# Mutational analysis of a nanobody against ubiquitinyl hydrolase 1

The target is ubiquitinyl hydrolase 1 from *Eptatretus burgeri*: MLQEITLYPDKHGCVHDLLEECKKTVTLSENGSGKLRLLEIVSYKIIGIRQEDELLECLNSATSRTYRIEEVPLDQVEMDKDQEMLVPVAHFHKEVFGTFGIPFLLRMCQDEPFREVARRIQMMFNVPDKEFEKFKFTIVMMGRPQYIKEDEYIVDLKDFEPQPGGMVQTRPWLGLDHFNKAPKRSRYPYLEKAIKIHN

The starting nanobody, numbered sequentially, is: QVQLQESGGGLVQAGGSLRLSCAGSGRMSDIKIMAWFRQAPGKEREFVSSINLKSGKIVYRDSVKGRFTIARDNAANAVYLQMNSLKPEDTAVYYCAAREDRGTLDYWGQGTQVTVSS

This is the structural model for those sequences.
Amino acid sequence: MLQEITLYPDKHGCVHDLLEECKKTVTLSENGSGKLRLLEIVSYKIIGIRQEDELLECLNSATSRTYRIEEVPLDQVEMDKDQEMLVPVAHFHKEVFGTFGIPFLLRMCQDEPFREVARRIQMMFNVPDKEFEKFKFTIVMMGRPQYIKEDEYIVDLKDFEPQPGGMVQTRPWLGLDHFNKAPKRSRYPYLEKAIKIHN
Amino acid sequence: QVQLQESGGGLVQAGGSLRLSCAGSGRMSDIKIMAWFRQAPGKEREFVSSINLKSGKIVYRDSVKGRFTIARDNAANAVYLQMNSLKPEDTAVYYCAAREDRGTLDYWGQGTQVTVSS
């Protein structure tokens, strides 16, 4: 469940200062990582993790931007850059530009069978088998979805890297194609805990 | 072009062992991963094990870890699956698969039946 809190950090501080202030006002998981990260979100998709040394006054203040603070999952704290990648995940139904819900970051491992990736997603959000079997998975690049053959795909992290040789900063994302079953005013039935900061 | 041929399946009693072979022919130098999948009647095909021919990384399905061992024989362009401590739930058609380093083509063998009786 997404929780909303209001913080009044010194705008001349850095992201690290904001995260440390947040730790004072929220209760972290008892056996969790104890580490927080700041996500930048546009159109229900994570577009980046803000660096801790970035100045708060330099963050994009456009109304189209949402910032979320979250506790870093234990399996994402120390990752092998050669064999693992954090892949942004977003929800949509049939049309990739109609994203909804709460986006998240998922650890994916090179050569991992994709069925194991899907199982982790199902477990993270406690989705019942009958509902989860209706989910479809895509690799979305430049607005174009490529549906994954879930029982046969073996993860290749190159499928989630930006195209080489260009100045393009767009990264592929993993799309969860499923019906949005949340109540009309609730779009966050799958998340156990998230921290959101206005501005 | 790559062709894959499985062999070594058969009937075995629970607790027994089998060794499956997958012989590859054709442009095997383009292959990045060789893998074993299995499909039991009425169930979806499922991953069993893989070996990355470039890095040597091996992956196992949790339910077979410690019982199955994948290995390769570069001289024979072959991959083996040693299956020990077999259980009735391991009964399936076992498929060999291969994926190229670049490109999207996946190659599949025709499968070999493994039946584990109690």
């Amino acid at each position: 469940m997404l929780q909303e809190i209001t913080l009044y950090p010194d705008k001349h501080g850095c992201v690290h200062d904001l995260l440390e202030e947040c730790k004072k006002t929220v209760t972290l998981s008892e056996n969790g990582s104890g580490k927080l990260r700041l996500l930048e979100i546009v159109s229900y998709k994570i577009i980046g993790i803000r660096q801790e040394d970035e100045l708060l006054e330099c963050l994009n203040s456009a109304t189209s931007r949402t910032y979320r603070i979250e506790e870093v999952p234990l399996d994402q704290v120390e990752m092998d850059k050669d064999q693992e990648m954090l892949v942004p995940v977003a929800h949509f139904h049939k049309e990739v530009f109609g994203t909804f819900g709460i986006p998240f970051l998922l650890r994916m491992c090179q050569d991992e069978p994709f069925r194991e990736v899907a199982r982790r997603i199902q477990m993270m959000f406690n989705v019942p088998d009958k509902e989860f079997e209706k989910f479809k998975f895509t690799i979305v690049m430049m607005g174009r979805p490529q549906y994954i053959k879930e029982d046969e795909y073996i993860v290749d992290l190159k499928d989630f890297e930006p195209q080489p040789g260009g100045m393009v900063q767009t990264r592929p994302w993993l799309g969860l194609d499923h019906f949005n079953k949340a109540p009309k005013r609730s779009r966050y039935p799958y998340l156990e805990k998230a921290i959101k900061i206005h501005n | 072009q790559v062709q894959l041929q499985e062999s070594g399946g058969g009937l075995v009693q629970a607790g027994g062992s089998l060794r499956l072979s997958c012989a590859g022919s054709g442009r095997m130098s383009d292959i990045k991963i060789m893998a074993w999948f299995r499909q039991a009647p009425g169930k979806e095909r499922e991953f069993v094990s893989s070996i990355n021919l470039k890095s040597g990384k091996i992956v196992y399905r949790d339910s077979v870890k410690g019982r199955f061992t994948i290995a390769r024989d570069n001289a024979a362009n072959a991959v083996y699956l040693q299956m020990n401590s077999l259980k009735p739930e391991d009964t399936a058609v076992y498929y060999c698969a291969a994926r190229e380093d670049r490109g999207t083509l996946d190659y599949w063998g025709q499968g070999t039946q493994v039946t584990v009786s109690s």

All structures and binding effects described here are computed, not measured.

## I33L+R102S

Binder Ile33, in CDR1, rests against target Ile154, while Arg102, in CDR3, has no stable partner. Introducing I33L+R102S raises predicted affinity, and this mutant becomes the parent sequence. Leu33 reaches target Asp111 as well as Ile154, and Ser102 grazes Asp156 and Asp159. Binder Lys32 loses its salt bridge to Asp156, but Arg99 gains one to Asp111, and the Gly103 backbone hydrogen-bonds to target Ile154 and Asp159. CDR3 seems better seated, though either mutation could be responsible.

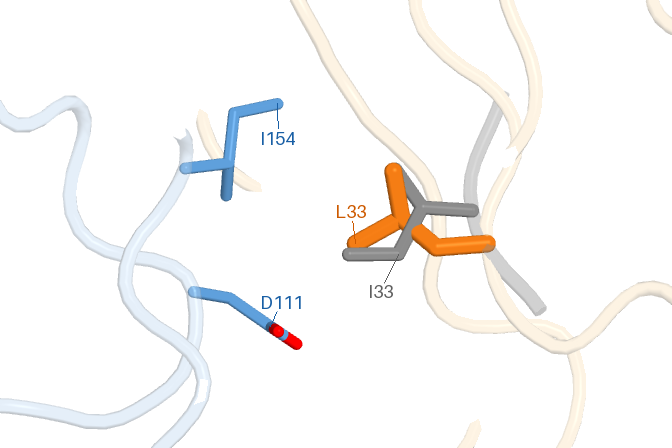
I33L is shown with target Asp111 and Ile154, the old side chain gray, the new one orange and target residues blue. In every panel, a dashed line is a polar contact in that particular model; a bond that most other predictions lack is treated as absent in the text.

## L33K+R99K+G103F

Binder Leu33, Arg99 and Gly103 all contact target Ile154, and the first two also meet Asp111. For the L33K+R99K+G103F mutant, predicted binding deteriorates sharply. No reliable complex emerges, so the cause is uncertain; a buried charge, altered hydrogen bonding or a crowded loop could each contribute.

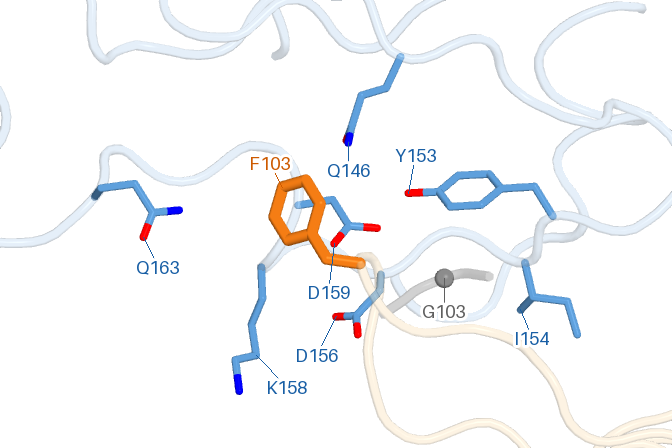
G103F is overlaid on the parent pose, near target Tyr153, Ile154 and Asp159.

## R99F

Binder Arg99 pairs with target Asp111, hydrogen-bonds to the Ile154 backbone and lies against Asp156. Once R99F is made, the modelled interaction is severely undermined. Phe99 only packs against Ile154, and binder Gly103 loses its hydrogen bonds. A ring apparently cannot replace the charge and hydrogen-bond donors of arginine on this acidic surface.

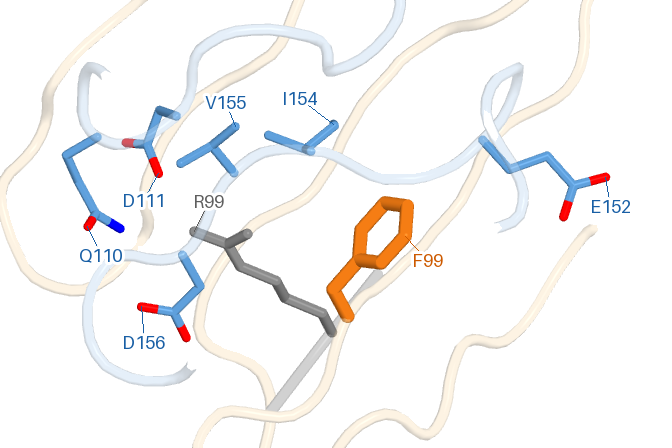
R99F is shown with target Asp111, Ile154 and Asp156.

## K57F+L105W

Binder Lys57, in CDR2, hydrogen-bonds to target Gln83 and the Gln110 backbone; Leu105, in CDR3, contacts Ile154. Introducing K57F+L105W leaves predicted affinity about the same, and the parent sequence is retained. Phe57 lies against both glutamines, while Trp105 scarcely reaches Ile154. The binder shifts, and new contacts with target Glu112 and Glu116 may offset those lost by its own Phe37.

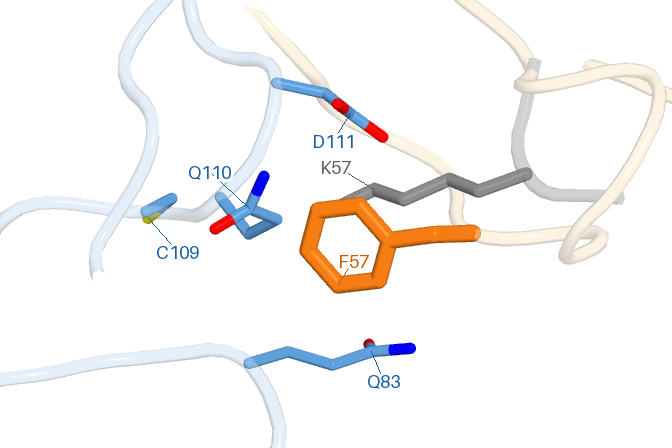
K57F is shown with target Gln83 and Gln110.

## S50A+R99L

Binder Ser50, in CDR2, grazes target Asp111 and Ile154, both of which bond to Arg99. For the S50A+R99L mutant, binding is expected to deteriorate greatly. No dependable pose results. Loss of the arginine is the likely cause, given R99F, although Ala50 may contribute.

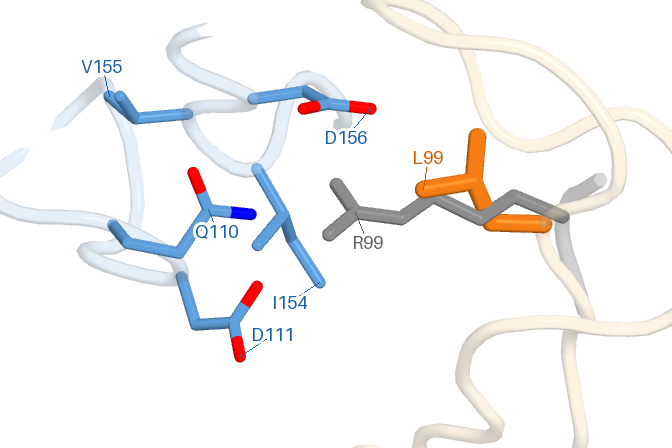
R99L is overlaid on the parent pose, near target Asp111, Ile154 and Asp156.

## A35W+S50Y+L105I

Binder Ala35, in CDR1, and Ser50 lightly touch target Ile154, against which Leu105 packs. Once A35W+S50Y+L105I is made, the predicted interaction is greatly weakened. The binder cannot be placed with confidence, perhaps because large rings replacing small side chains overfill the space around Ile154.

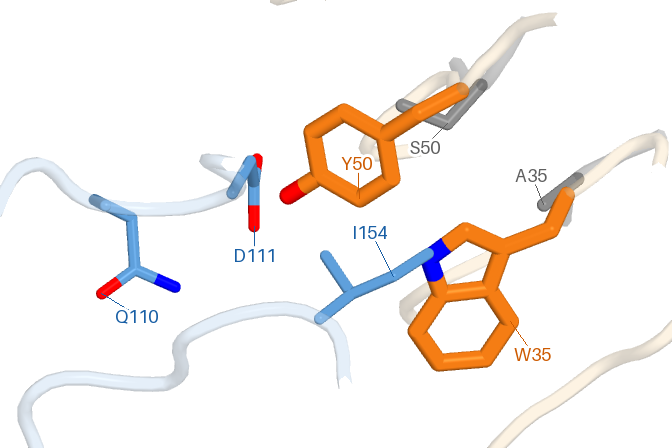
A35W+S50Y is overlaid on the parent pose, near target Gln110, Asp111 and Ile154.

## K32N

Binder Lys32, in CDR1, sits close to the like-charged target Lys158. Introducing K32N raises computed affinity, and the mutation is carried forward. Asn32 only brushes target Asp156, so the benefit plausibly comes from relieved repulsion. New hydrogen bonds also join binder Arg99 to the target Val155 backbone, and the Leu105 backbone to that of target Glu152.

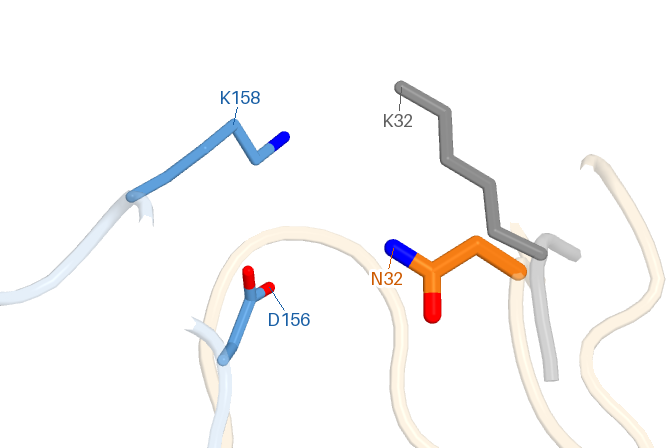
K32N is shown with target Asp156 and Lys158.

## S50H+N52Y+R99H

Target Asp111 is grazed by binder Ser50, hydrogen-bonded by Asn52 of CDR2 and salt-bridged by Arg99. For the S50H+N52Y+R99H mutant, predicted binding falls steeply. No trustworthy structure is obtained, but stripping Asp111 of its polar partners is a reasonable explanation.

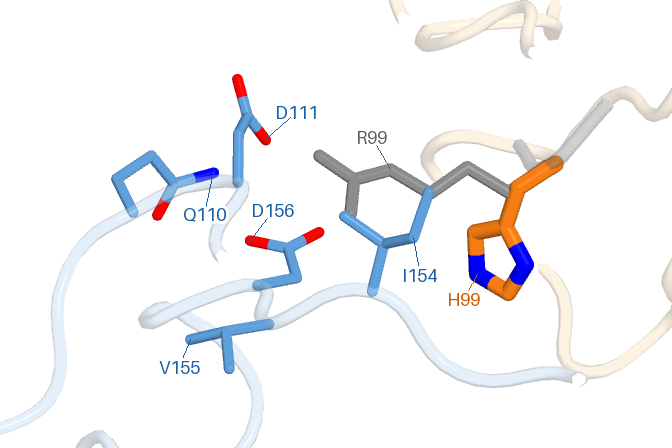
R99H is overlaid on the parent pose, near target Asp111, Ile154 and Val155.

## S50I+D101I

Binder Ser50 borders target Asp111 and Ile154, while Asp101, in CDR3, skims Asp156 and Asp159. Once S50I+D101I is made, the modelled interaction is badly undermined. Ile50 packs against target Pro113 and Ile154, but binder Phe47 loses Ile154, and Arg99 loses Val155 and Asp156. Bulk at position 50 may displace more useful contacts, though its effect cannot be separated from that of D101I.

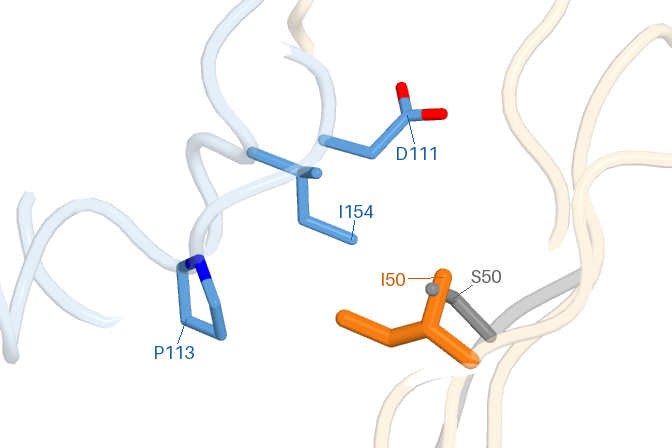
S50I is shown with target Asp111, Pro113 and Ile154.

## L53F+D101N+T104F

Binder Leu53, in CDR2, makes no lasting contact; in CDR3, Asp101 skims target Asp156 and Asp159, and Thr104 brushes Glu152 and Tyr153. Introducing L53F+D101N+T104F raises predicted affinity, and all three enter the parent sequence. Phe104 nestles against target Ile139, Gln146, Ile148 and Tyr153, whereas Phe53 remains unengaged and Asn101 peripheral. Covering this largely hydrophobic patch probably helps, as may removing a negative charge near the aspartates, but neither effect is isolated.

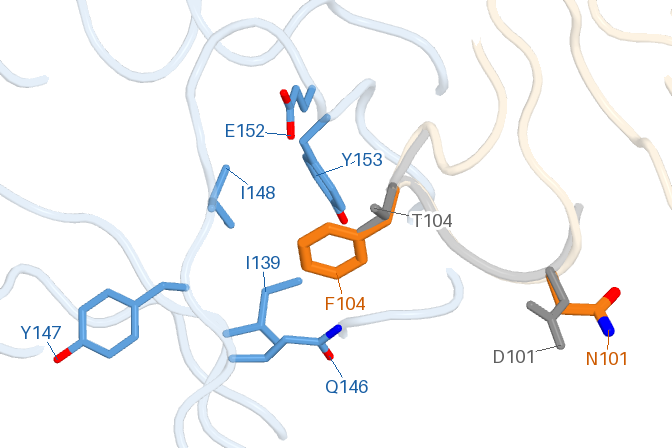
D101N+T104F is shown with target Ile139, Gln146, Ile148 and Tyr153.

## L33I

Binder Leu33 packs against target Asp111 and Ile154. For the L33I mutant, which restores the starting residue, predicted binding deteriorates greatly. Ile33 keeps both partners, and only a backbone hydrogen bond from binder Arg45 to target Arg115 disappears. The contacts hardly explain so large a loss, though it suggests that side-chain branching matters here.

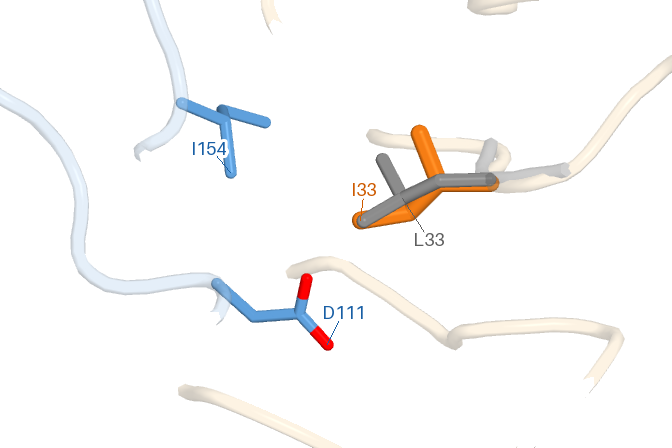
L33I is shown with target Asp111 and Ile154.

## F104Y

Binder Phe104 covers target Ile139, Gln146, Ile148 and Tyr153. Once F104Y is made, the computed interaction is roughly preserved, and the parent sequence keeps phenylalanine. Tyr104 retains the packing and adds a hydrogen bond to the Gln146 backbone, which perhaps only repays the cost of desolvating its hydroxyl.

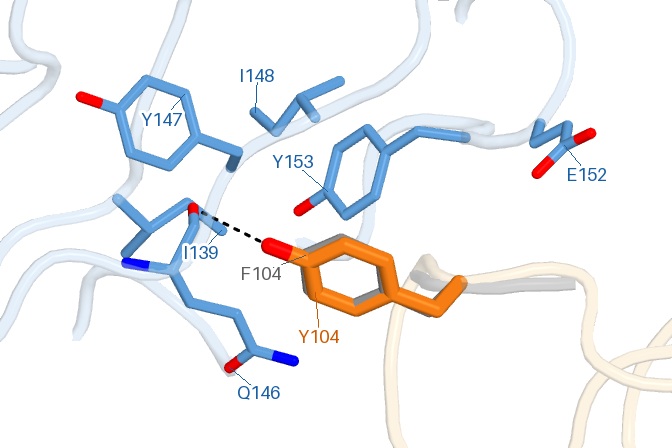
F104Y is shown with target Ile139, Gln146, Ile148 and Tyr153.

## S102N+L105F

Binder Ser102 grazes target Asp156 and Asp159; Leu105 packs against Glu152 and Ile154 and bonds to the Glu152 backbone. Introducing S102N+L105F lowers predicted affinity. Asn102 gains a backbone hydrogen bond to target Asp156, but Phe105 loses Glu152, and binder Leu33 loses Ile154. The larger ring may disturb the fit around Ile154.

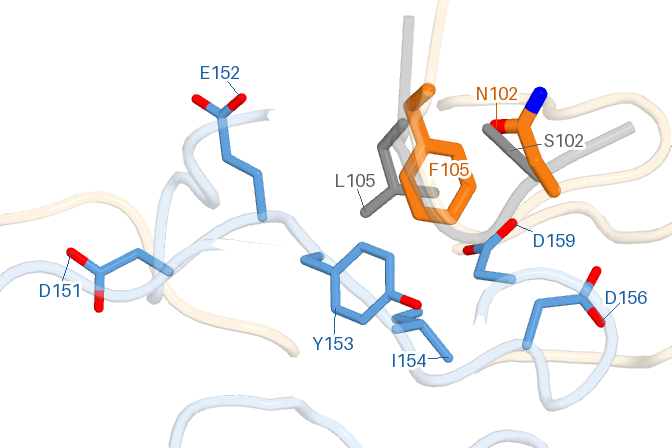
S102N+L105F is shown with target Glu152, Ile154 and Asp156.

## F104N+L105R

Binder Phe104 and Leu105 together span the target surface from Ile139 to Ile154. For the F104N+L105R mutant, binding is expected to deteriorate. Neither new residue holds a stable contact, presumably because polar side chains gain little from this mostly nonpolar surface.

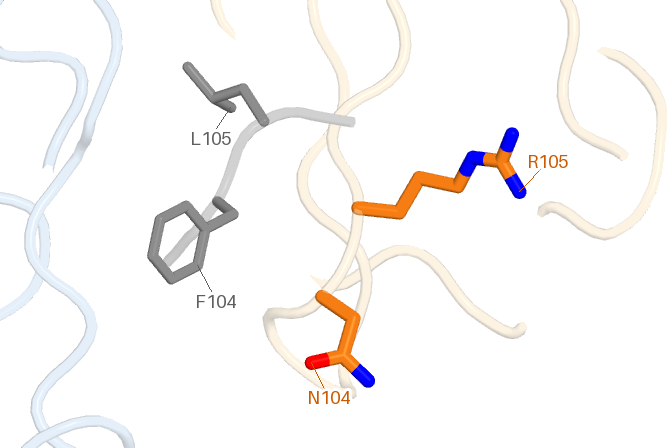
F104N+L105R is shown with the parent binder overlaid on the new pose, with no target residue near enough to draw.

## L33K

Binder Leu33 lies against both target Asp111 and Ile154. Once L33K is made, the predicted interaction is severely undermined, and no convincing complex forms. Although lysine could in principle pair with Asp111, this result and L33I suggest that the site needs both the shape and the hydrophobicity of leucine.

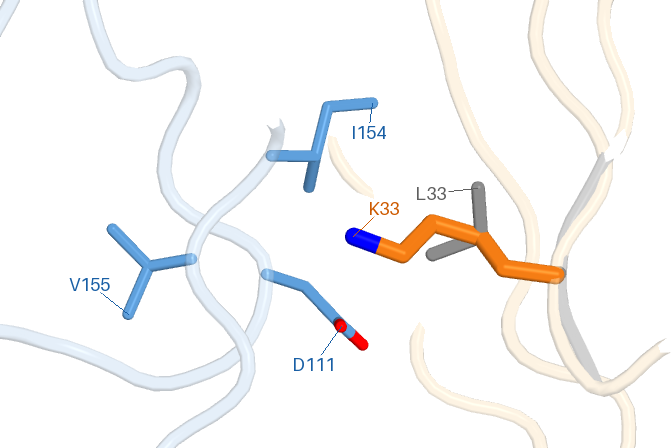
L33K is overlaid on the parent pose, near target Asp111, Ile154 and Val155.

## G103N

Binder Gly103 hydrogen-bonds through its backbone to target Ile154 and Asp159. Introducing G103N greatly lowers modelled affinity. Asn103 bonds to target Gln146 and touches Asp159, but the original hydrogen bonds vanish. Glycine probably permits a close approach or loop conformation that a side chain obstructs.

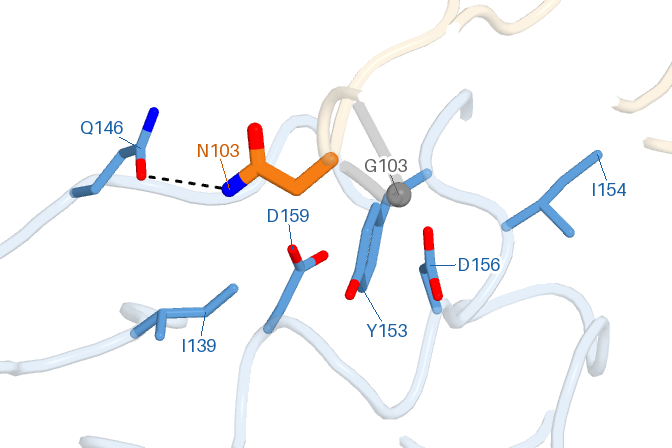
G103N is shown with target Gln146, Ile154 and Asp159.

## I33L+R102S+K32N+L53F+D101N+T104F

The best design combines these mutations, has a confidently modelled interface and is predicted to bind far better than the starting nanobody: QVQLQESGGGLVQAGGSLRLSCAGSGRMSDINLMAWFRQAPGKEREFVSSINFKSGKIVYRDSVKGRFTIARDNAANAVYLQMNSLKPEDTAVYYCAARENSGFLDYWGQGTQVTVSS

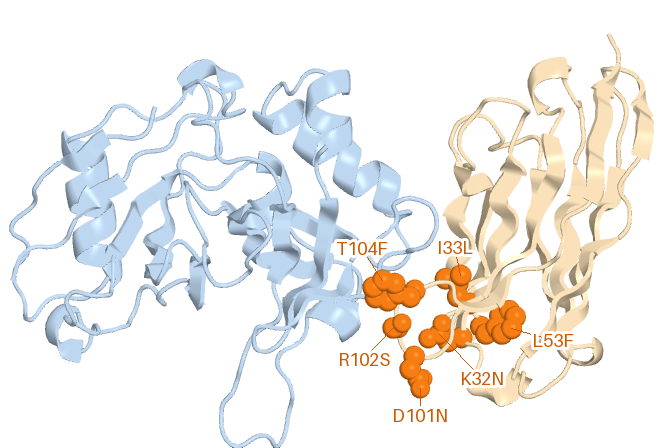
The final complex is shown with the target pale blue, the binder pale orange and the mutated side chains as orange spheres.

The predictions favor a binder that surrounds target Ile154 with fitted hydrophobic side chains and satisfies the acidic residues and backbone nearby. On the binder, this means leucine at 33 and preferably 105, arginine at 99, glycine at 103, and phenylalanine or tyrosine at 104, with a neutral residue at 32. Asn52 and Lys57 add hydrogen bonds, though Lys57 appears replaceable. Framework residues Phe37, Phe47 and Trp108 supply packing, and Glu44 and Arg45 salt bridges, but none is tested by mutation.

The predictions disfavor replacing Arg99, placing isoleucine or lysine at 33, adding a side chain at 103, and making 104 and 105 polar together. Bulk at 50 also looks unfavorable, although that evidence comes only from combined mutations.